User: A lone tyrosine sits among isoleucines and valines on the strands of this site. The target is the Ragulator complex protein LAMTOR4 homolog from Dictyostelia, possibly just one domain, and the binder is an antibody Fv.

Target: MSAPDILKDFKGSLTIEQDGSISSASGILQESFYNNKEFASTIISMLHDVNKITSSNNQEFKRMTVSFSEQTFIVTAIGTKIYVVVQ

Starting antibody: VH: EVKLVESGGGLVQPGGSLRLSCATSGFDFSEHLMAWVRQPPGKALEWLAFIPTFFNLETTDYSASVKGRFTISRDNSQSILYLQMNTLRAEDSATYYCARENTNIQAFDYWGQGTLVTVSA VL: QVLMTQTPLSLPVSLGDQASISCRSSQSLFGVLGYDNLEWYLQKPGQSPKLLIYKASNRASGVPDRFSGSGSGTDFTLKISRVEAEDLGVYYCFQTYSVPLTFGGGTKLEIK

How does the antibody meet that tyrosine?

Reply: Heavy-chain Phe54 and Leu57 rest against it, at target Tyr83. Residues are numbered sequentially along each chain. Nothing here is assayed: all structures and effects on binding are a model's predictions.

User: What does heavy-chain F55L/N56D with light-chain L33Y do?

Reply: Phe55 lies against target Ile74 and Val85, Asn56 has no stable contact, and Leu33 meets target Leu47 and Ile82. The variant is a far poorer predicted binder, with no reliable placement on the target. Tyrosine may crowd leucine's hydrophobic niche, but the three replacements cannot be separated.

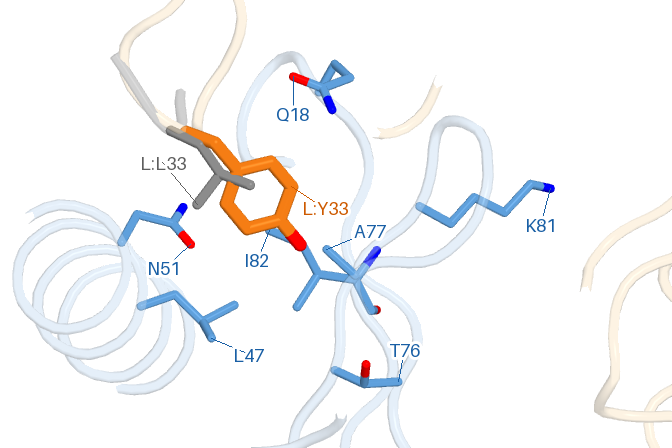
Light-chain L33Y overlaid on the earlier pose near target Leu47 and Ile82, with the old side chain gray, the new orange and target residues blue. Here and below, any dashes link polar atoms that lie close in one sampled model; the text follows the consensus of the predictions, so the two can differ.

User: And heavy-chain T53N?

Reply: Thr53, in CDR-H2, makes no lasting target contact. This is a better predicted binder and becomes the parent sequence. Asn53 makes none either, so contacts do not explain the gain.

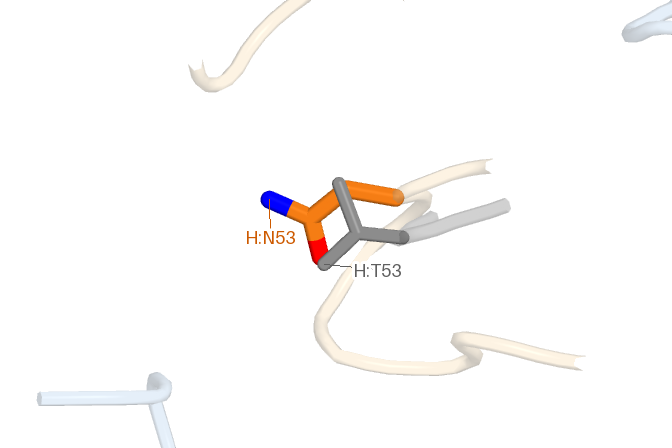
Heavy-chain T53N, with no target residue close enough to draw.

User: What about light-chain V32L?

Reply: Val32, in CDR-L1, packs against target Gln18, Asp19 and Ile44, and its backbone hydrogen-bonds to that of Gln18. Leucine gives a poorer predicted binder. The packing survives but the hydrogen bond goes, perhaps because leucine's wider tip displaces the loop.

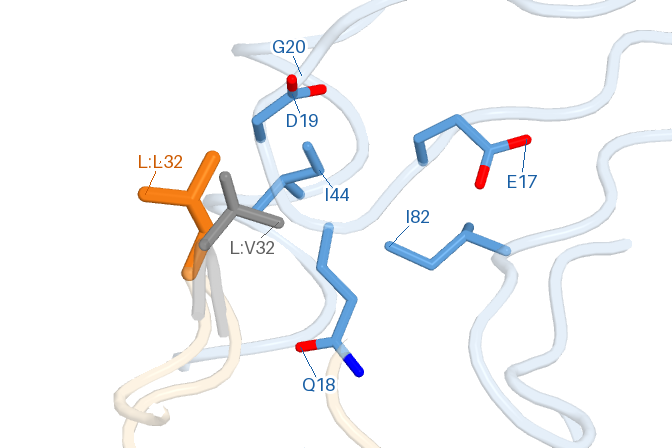
Light-chain V32L near target Gln18, Asp19 and Ile44.

User: How does heavy-chain N56H fare?

Reply: In the parent sequence, Asn56 now touches target Ala3. Predicted binding is about unchanged, and the parent stays. His56 only grazes target Ile6, suggesting that neither side chain contributes much.

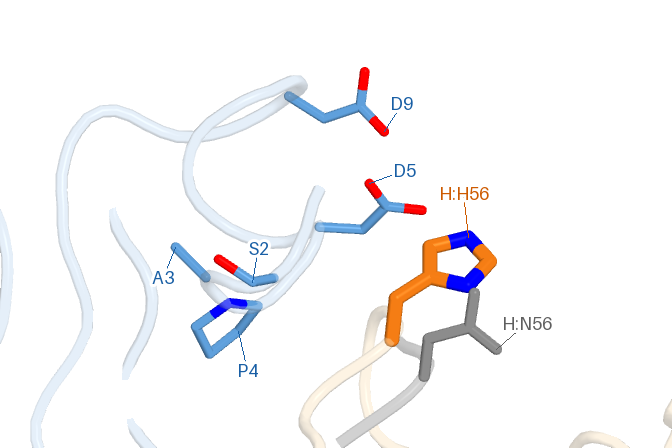
Heavy-chain N56H near target Ala3 and Pro4.

User: What happens with light-chain Y54F/Y97A?

Reply: Framework Tyr54 has no steady contact, while Tyr97 of CDR-L3 leans on target Gln18. The pair makes a far poorer predicted binder, without a dependable pose. Losing the ring against Gln18 is the likelier cause, though Y54F may contribute.

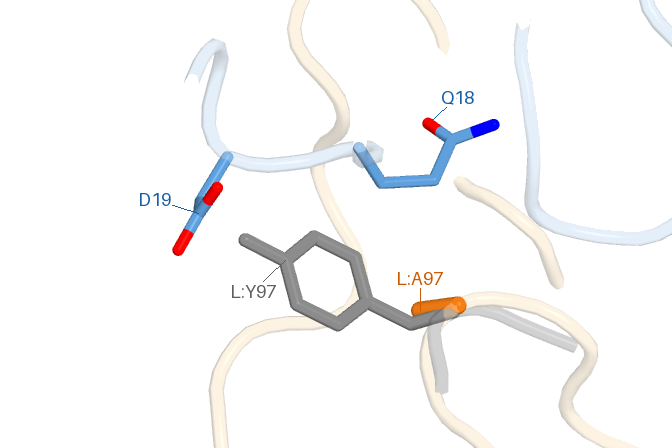
Light-chain Y97A near target Gln18 and Asp19.

User: And heavy-chain T103R/Q106K with light-chain V32K?

Reply: In CDR-H3, Thr103 just brushes target Phe61, and Gln106 target Ala77. Val32 holds the Gln18 contacts described earlier. The result is a better predicted binder, and all three replacements carry forward.

Arg103 packs against target Glu60 and Lys62 and hydrogen-bonds to Thr76 and the backbones of Phe61 and Lys62, despite the like charge of target Arg63 nearby. Lys106 bonds to the backbones of target Ala77 and Gly79, while the unbranched Lys32 keeps valine's contacts. Long hydrogen-bond donors reaching the target backbone plausibly explain the gain, though none is tested alone.

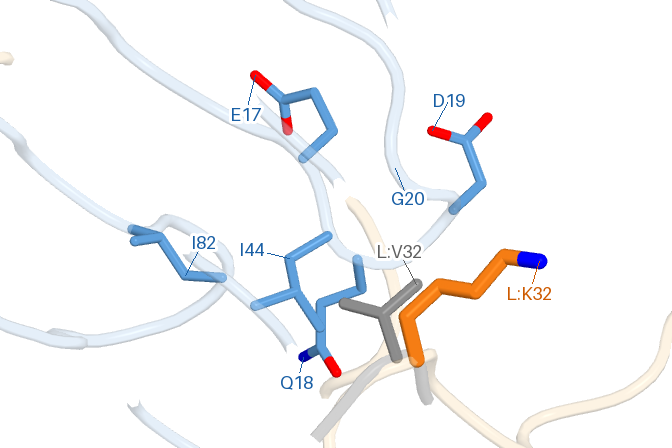
Light-chain V32K near target Gln18, Asp19 and Ile44.

User: What comes of heavy-chain N56G/E101Q?

Reply: Asn56 now touches target Met1, and Glu101 hydrogen-bonds to the backbone of target Gly79. This variant is a better predicted binder and is the new parent sequence. Gly56 has no stable contact, and Gln101 keeps the bond. Heavy-chain Glu31 gains packing on target Lys62 and His32 a bond to Glu60, while Lys106 trades its Gly79 bond for packing on Ala77. Glycine may ease the turn, or a neutral amide may be cheaper to bury.

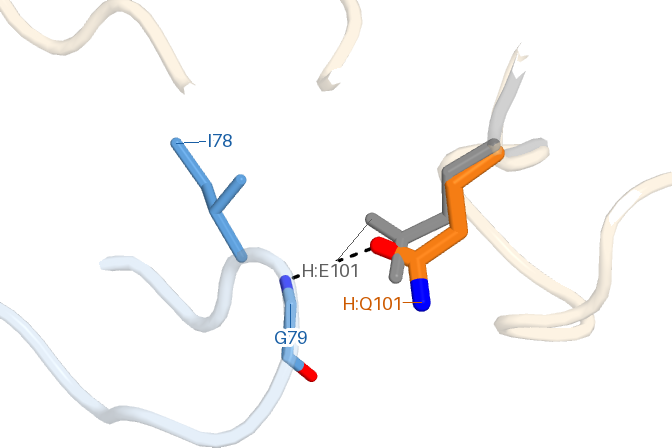
Heavy-chain E101Q near target Ile78 and Gly79.

User: What about heavy-chain F55A/N102H with light-chain K32V?

Reply: Phe55 now covers target Phe10, Arg63 and Ile74, Asn102 has no steady contact, and Lys32 sits against target Gln18, Asp19 and Ile44. The variant is a comparable predicted binder, so the parent stays. Ala55 touches target Val85, His102 finds no partner, and Val32 matches lysine's contacts. Heavy-chain Thr59 gains target Tyr83, and light-chain Asn37 loses a bond to Gln18. The ring at 55 appears dispensable here, unless other changes offset its loss.

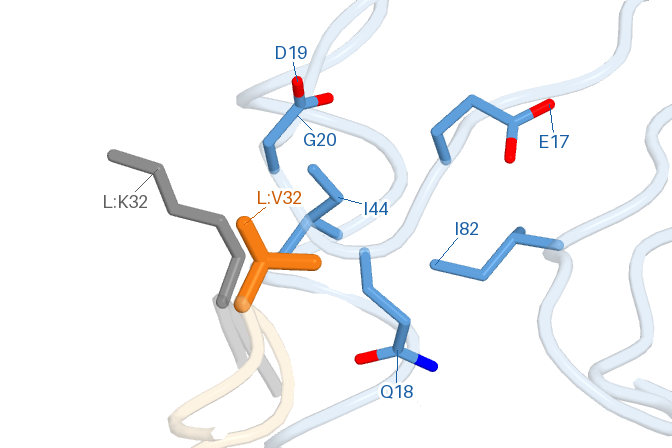
Light-chain K32V near target Gln18, Asp19 and Ile44.

User: And heavy-chain E31K?

Reply: Glu31, in CDR-H1, packs against target Lys62 and forms a salt bridge with Arg63. Reversing its charge yields a far poorer predicted binder. Lys31 holds no contact, and the bonds from heavy-chain His32 to target Glu60 and from Arg103 to Lys62 vanish. The two basic target residues probably repel it.

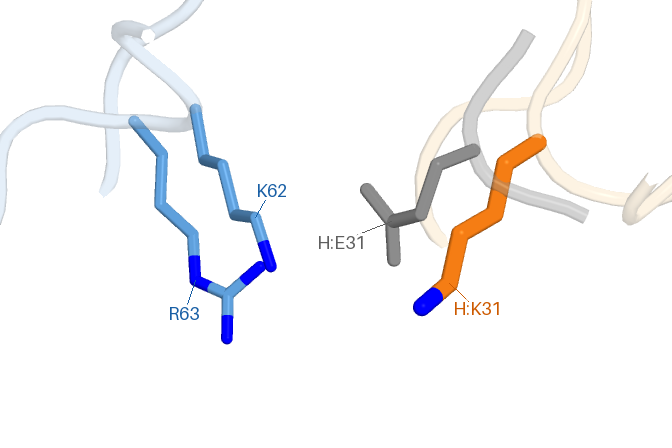
Heavy-chain E31K near target Lys62 and Arg63.

User: How does heavy-chain R100N with light-chain G31L/T96N do?

Reply: Arg100 grazes target Glu60, Gly31 grazes target Gln18, and Thr96 has a backbone hydrogen bond with Gln18. Together they give a far poorer predicted binder. Asn100 loses contact, Leu31 presses on Gln18, and Asn96 only skims target Thr80. The backbone bonds to Gln18 from light-chain positions 96 and 32 both disappear. Disturbing that network may be the cost, but no single replacement can be blamed.

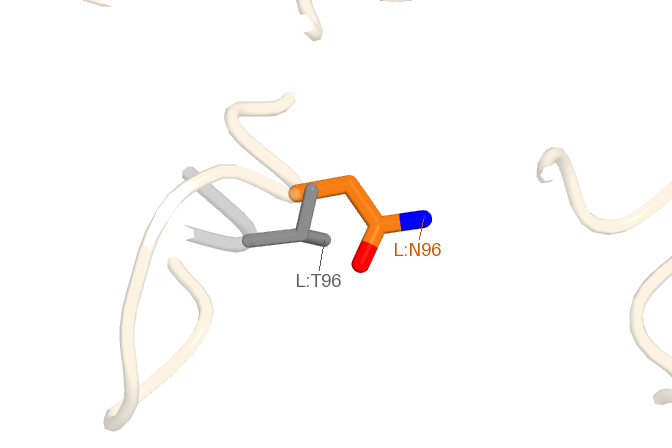
Light-chain T96N, with no target residue close enough to draw.

User: What does light-chain Y97L do?

Reply: It replaces the ring lying against target Gln18, and the variant is a poorer predicted binder. Leu97 still touches Gln18, but heavy-chain contacts with target Glu60, Lys62 and Ala77 lapse. A flat ring may seat the antibody better than a smaller aliphatic group, which also fits the variant containing Y97A.

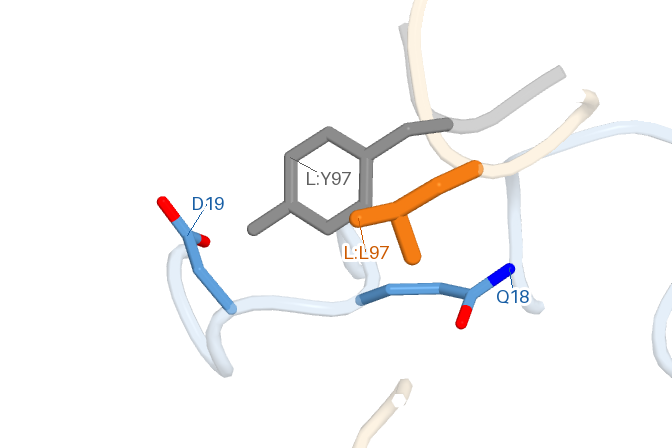
Light-chain Y97L near target Gln18 and Asp19.

User: And heavy-chain F55L/R103E?

Reply: Phe55 touches target Phe10, Arg63 and Ile74. Arg103 packs on target Lys62 and bonds to Thr76 and the backbones of Lys62 and Ala77. A poorer predicted binder results. Leu55 keeps Phe10 and Ile74, and Glu103 forms a salt bridge with Lys62 but loses arginine's hydrogen bonds. Since an earlier variant tolerates alanine at 55, the likelier cause is that glutamate cannot donate to backbone carbonyls.

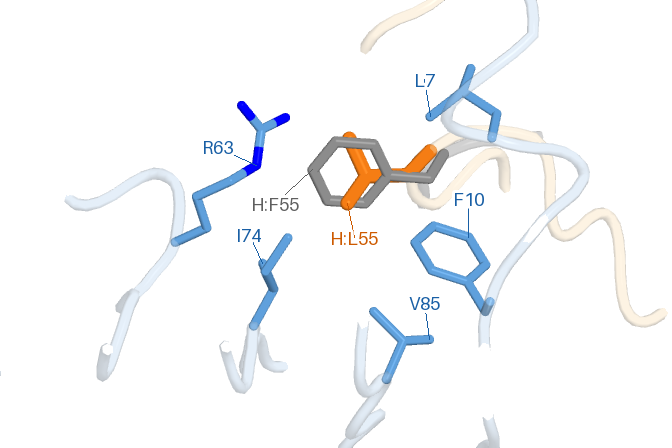
Heavy-chain F55L near target Phe10, Arg63 and Ile74.

User: What about heavy-chain L57G with light-chain K32V?

Reply: Leu57 rests on target Tyr83, and Lys32 on target Gln18, Asp19 and Ile44. This is a poorer predicted binder. Val32 again preserves the contacts, while Gly57 has none and heavy-chain Phe54 loses target Ile74. Heavy-chain Phe55 picks up Tyr83, apparently without making up for leucine, whose removal is the more probable cause.

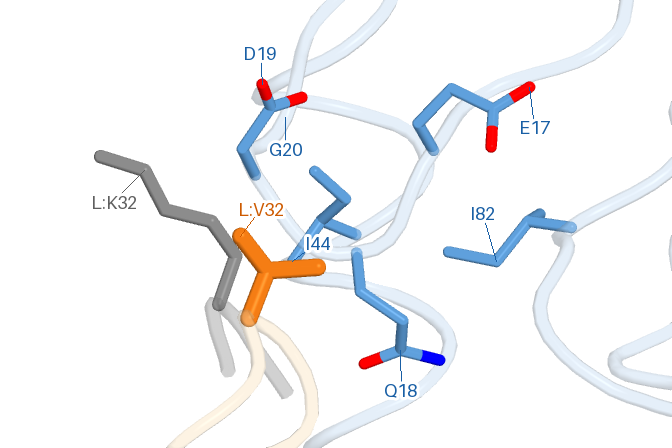
Light-chain K32V beside target Gln18, Asp19 and Ile44.

User: What happens with heavy-chain D28W/F54L?

Reply: Asp28 forms a salt bridge with target Lys62, and Phe54 spans target Ile74, Thr76, Ile78, Tyr83 and Val85. The two replacements make a poorer predicted binder. Trp28 has no steady contact, and Leu54 retains only Tyr83. Both the lost charge pair and the reduced hydrophobic cover could matter.

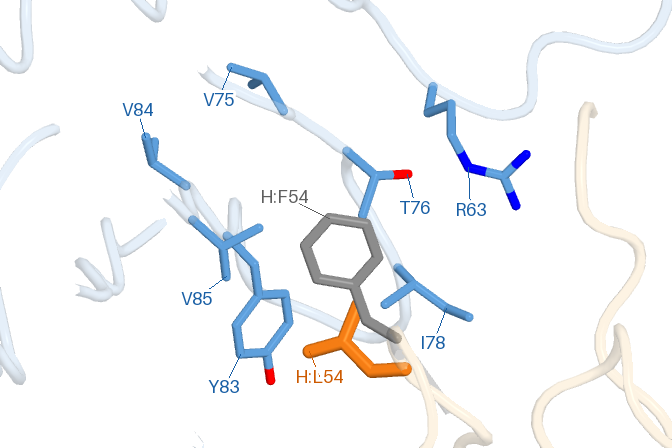
Heavy-chain F54L near target Thr76, Ile78, Tyr83 and Val85.

User: And heavy-chain D28Y?

Reply: This changes only the aspartate paired with target Lys62. It too is a poorer predicted binder. Tyr28 finds no partner, and heavy-chain Glu31 and His32 lose their contacts with target Lys62 and Glu60. With tryptophan also making no contact here, the position seems to need the acid.

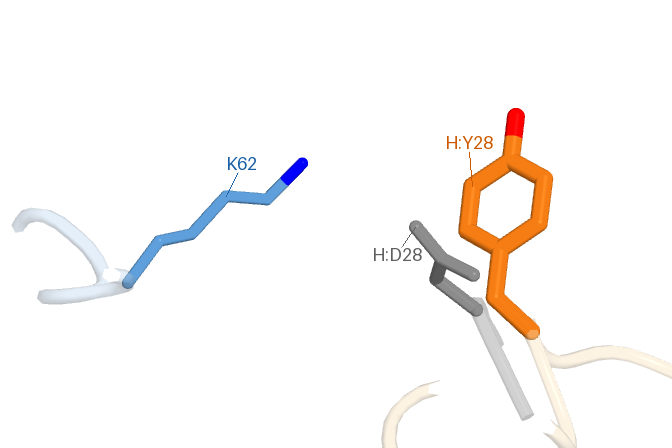
Heavy-chain D28Y near target Lys62.

User: How does heavy-chain N104M with light-chain G31K/L101F fare?

Reply: Asn104 hydrogen-bonds to the backbones of target Gln59 and Phe61 and packs on Glu60. Gly31 lightly touches target Gln18, and Leu101 target Thr80. The variant is a far poorer predicted binder, with no trustworthy pose. Methionine cannot reproduce the amide's bonds, and the larger light-chain residues may crowd the interface, but their shares are unknown.

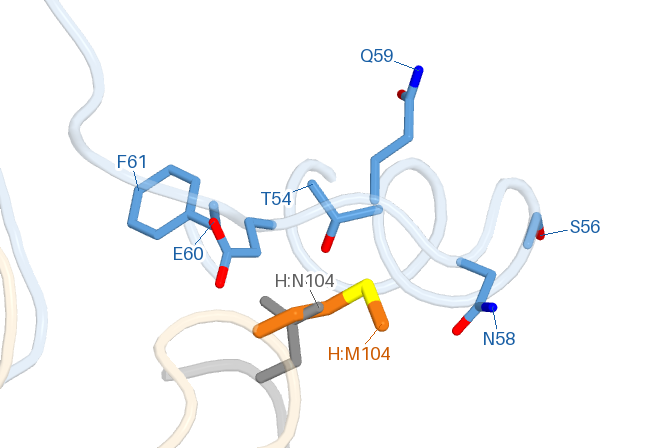
Heavy-chain N104M near target Gln59, Glu60 and Phe61.

User: Which design is best overall, and what does this target want?

Reply: The best carries heavy-chain T53N/N56G/E101Q/T103R/Q106K and light-chain V32K. It is a far better predicted binder than the start, with a confidently modelled interface.

Its sequence: VH: EVKLVESGGGLVQPGGSLRLSCATSGFDFSEHLMAWVRQPPGKALEWLAFIPNFFGLETTDYSASVKGRFTISRDNSQSILYLQMNTLRAEDSATYYCARQNRNIKAFDYWGQGTLVTVSA VL: QVLMTQTPLSLPVSLGDQASISCRSSQSLFGKLGYDNLEWYLQKPGQSPKLLIYKASNRASGVPDRFSGSGSGTDFTLKISRVEAEDLGVYYCFQTYSVPLTFGGGTKLEIK

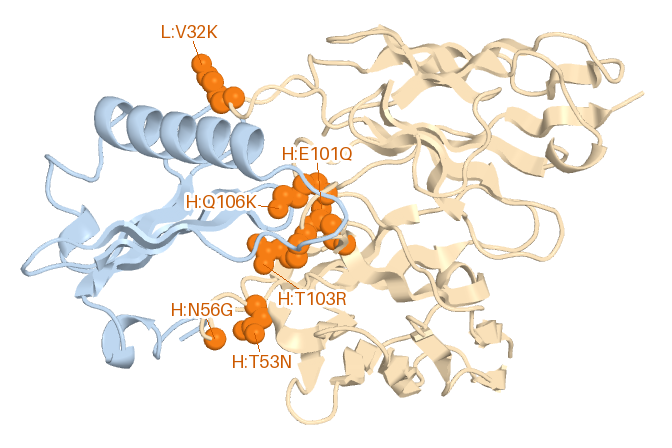
The whole final complex, target pale blue and binder pale orange, with side chains that differ from the start as orange spheres.

The predictions favor acids at heavy-chain 28 and 31, facing target Lys62 and Arg63, and these have support from single replacements. Evidence from combined replacements favors hydrogen-bond donors in CDR-H3: Gln101, Arg103, Asn104 and Lys106, reaching the target backbone from Gln59 to Lys62 and at Ala77 and Gly79. It also favors hydrophobic cover around target Tyr83 from heavy-chain Phe54 and Leu57, with more latitude at 55.

On the light chain, the predictions favor Tyr97 against target Gln18, with backbone bonds to that residue from Thr96 and from lysine or valine at 32. Leu33 supplies packing on target Leu47 and Ile82. They disfavor lysine at heavy-chain 31, aromatics at heavy-chain 28, leucine at light-chain 32 and smaller side chains at light-chain 97. Less certainly, they also argue against an acid at heavy-chain 103 and added bulk at light-chain 31 or 33.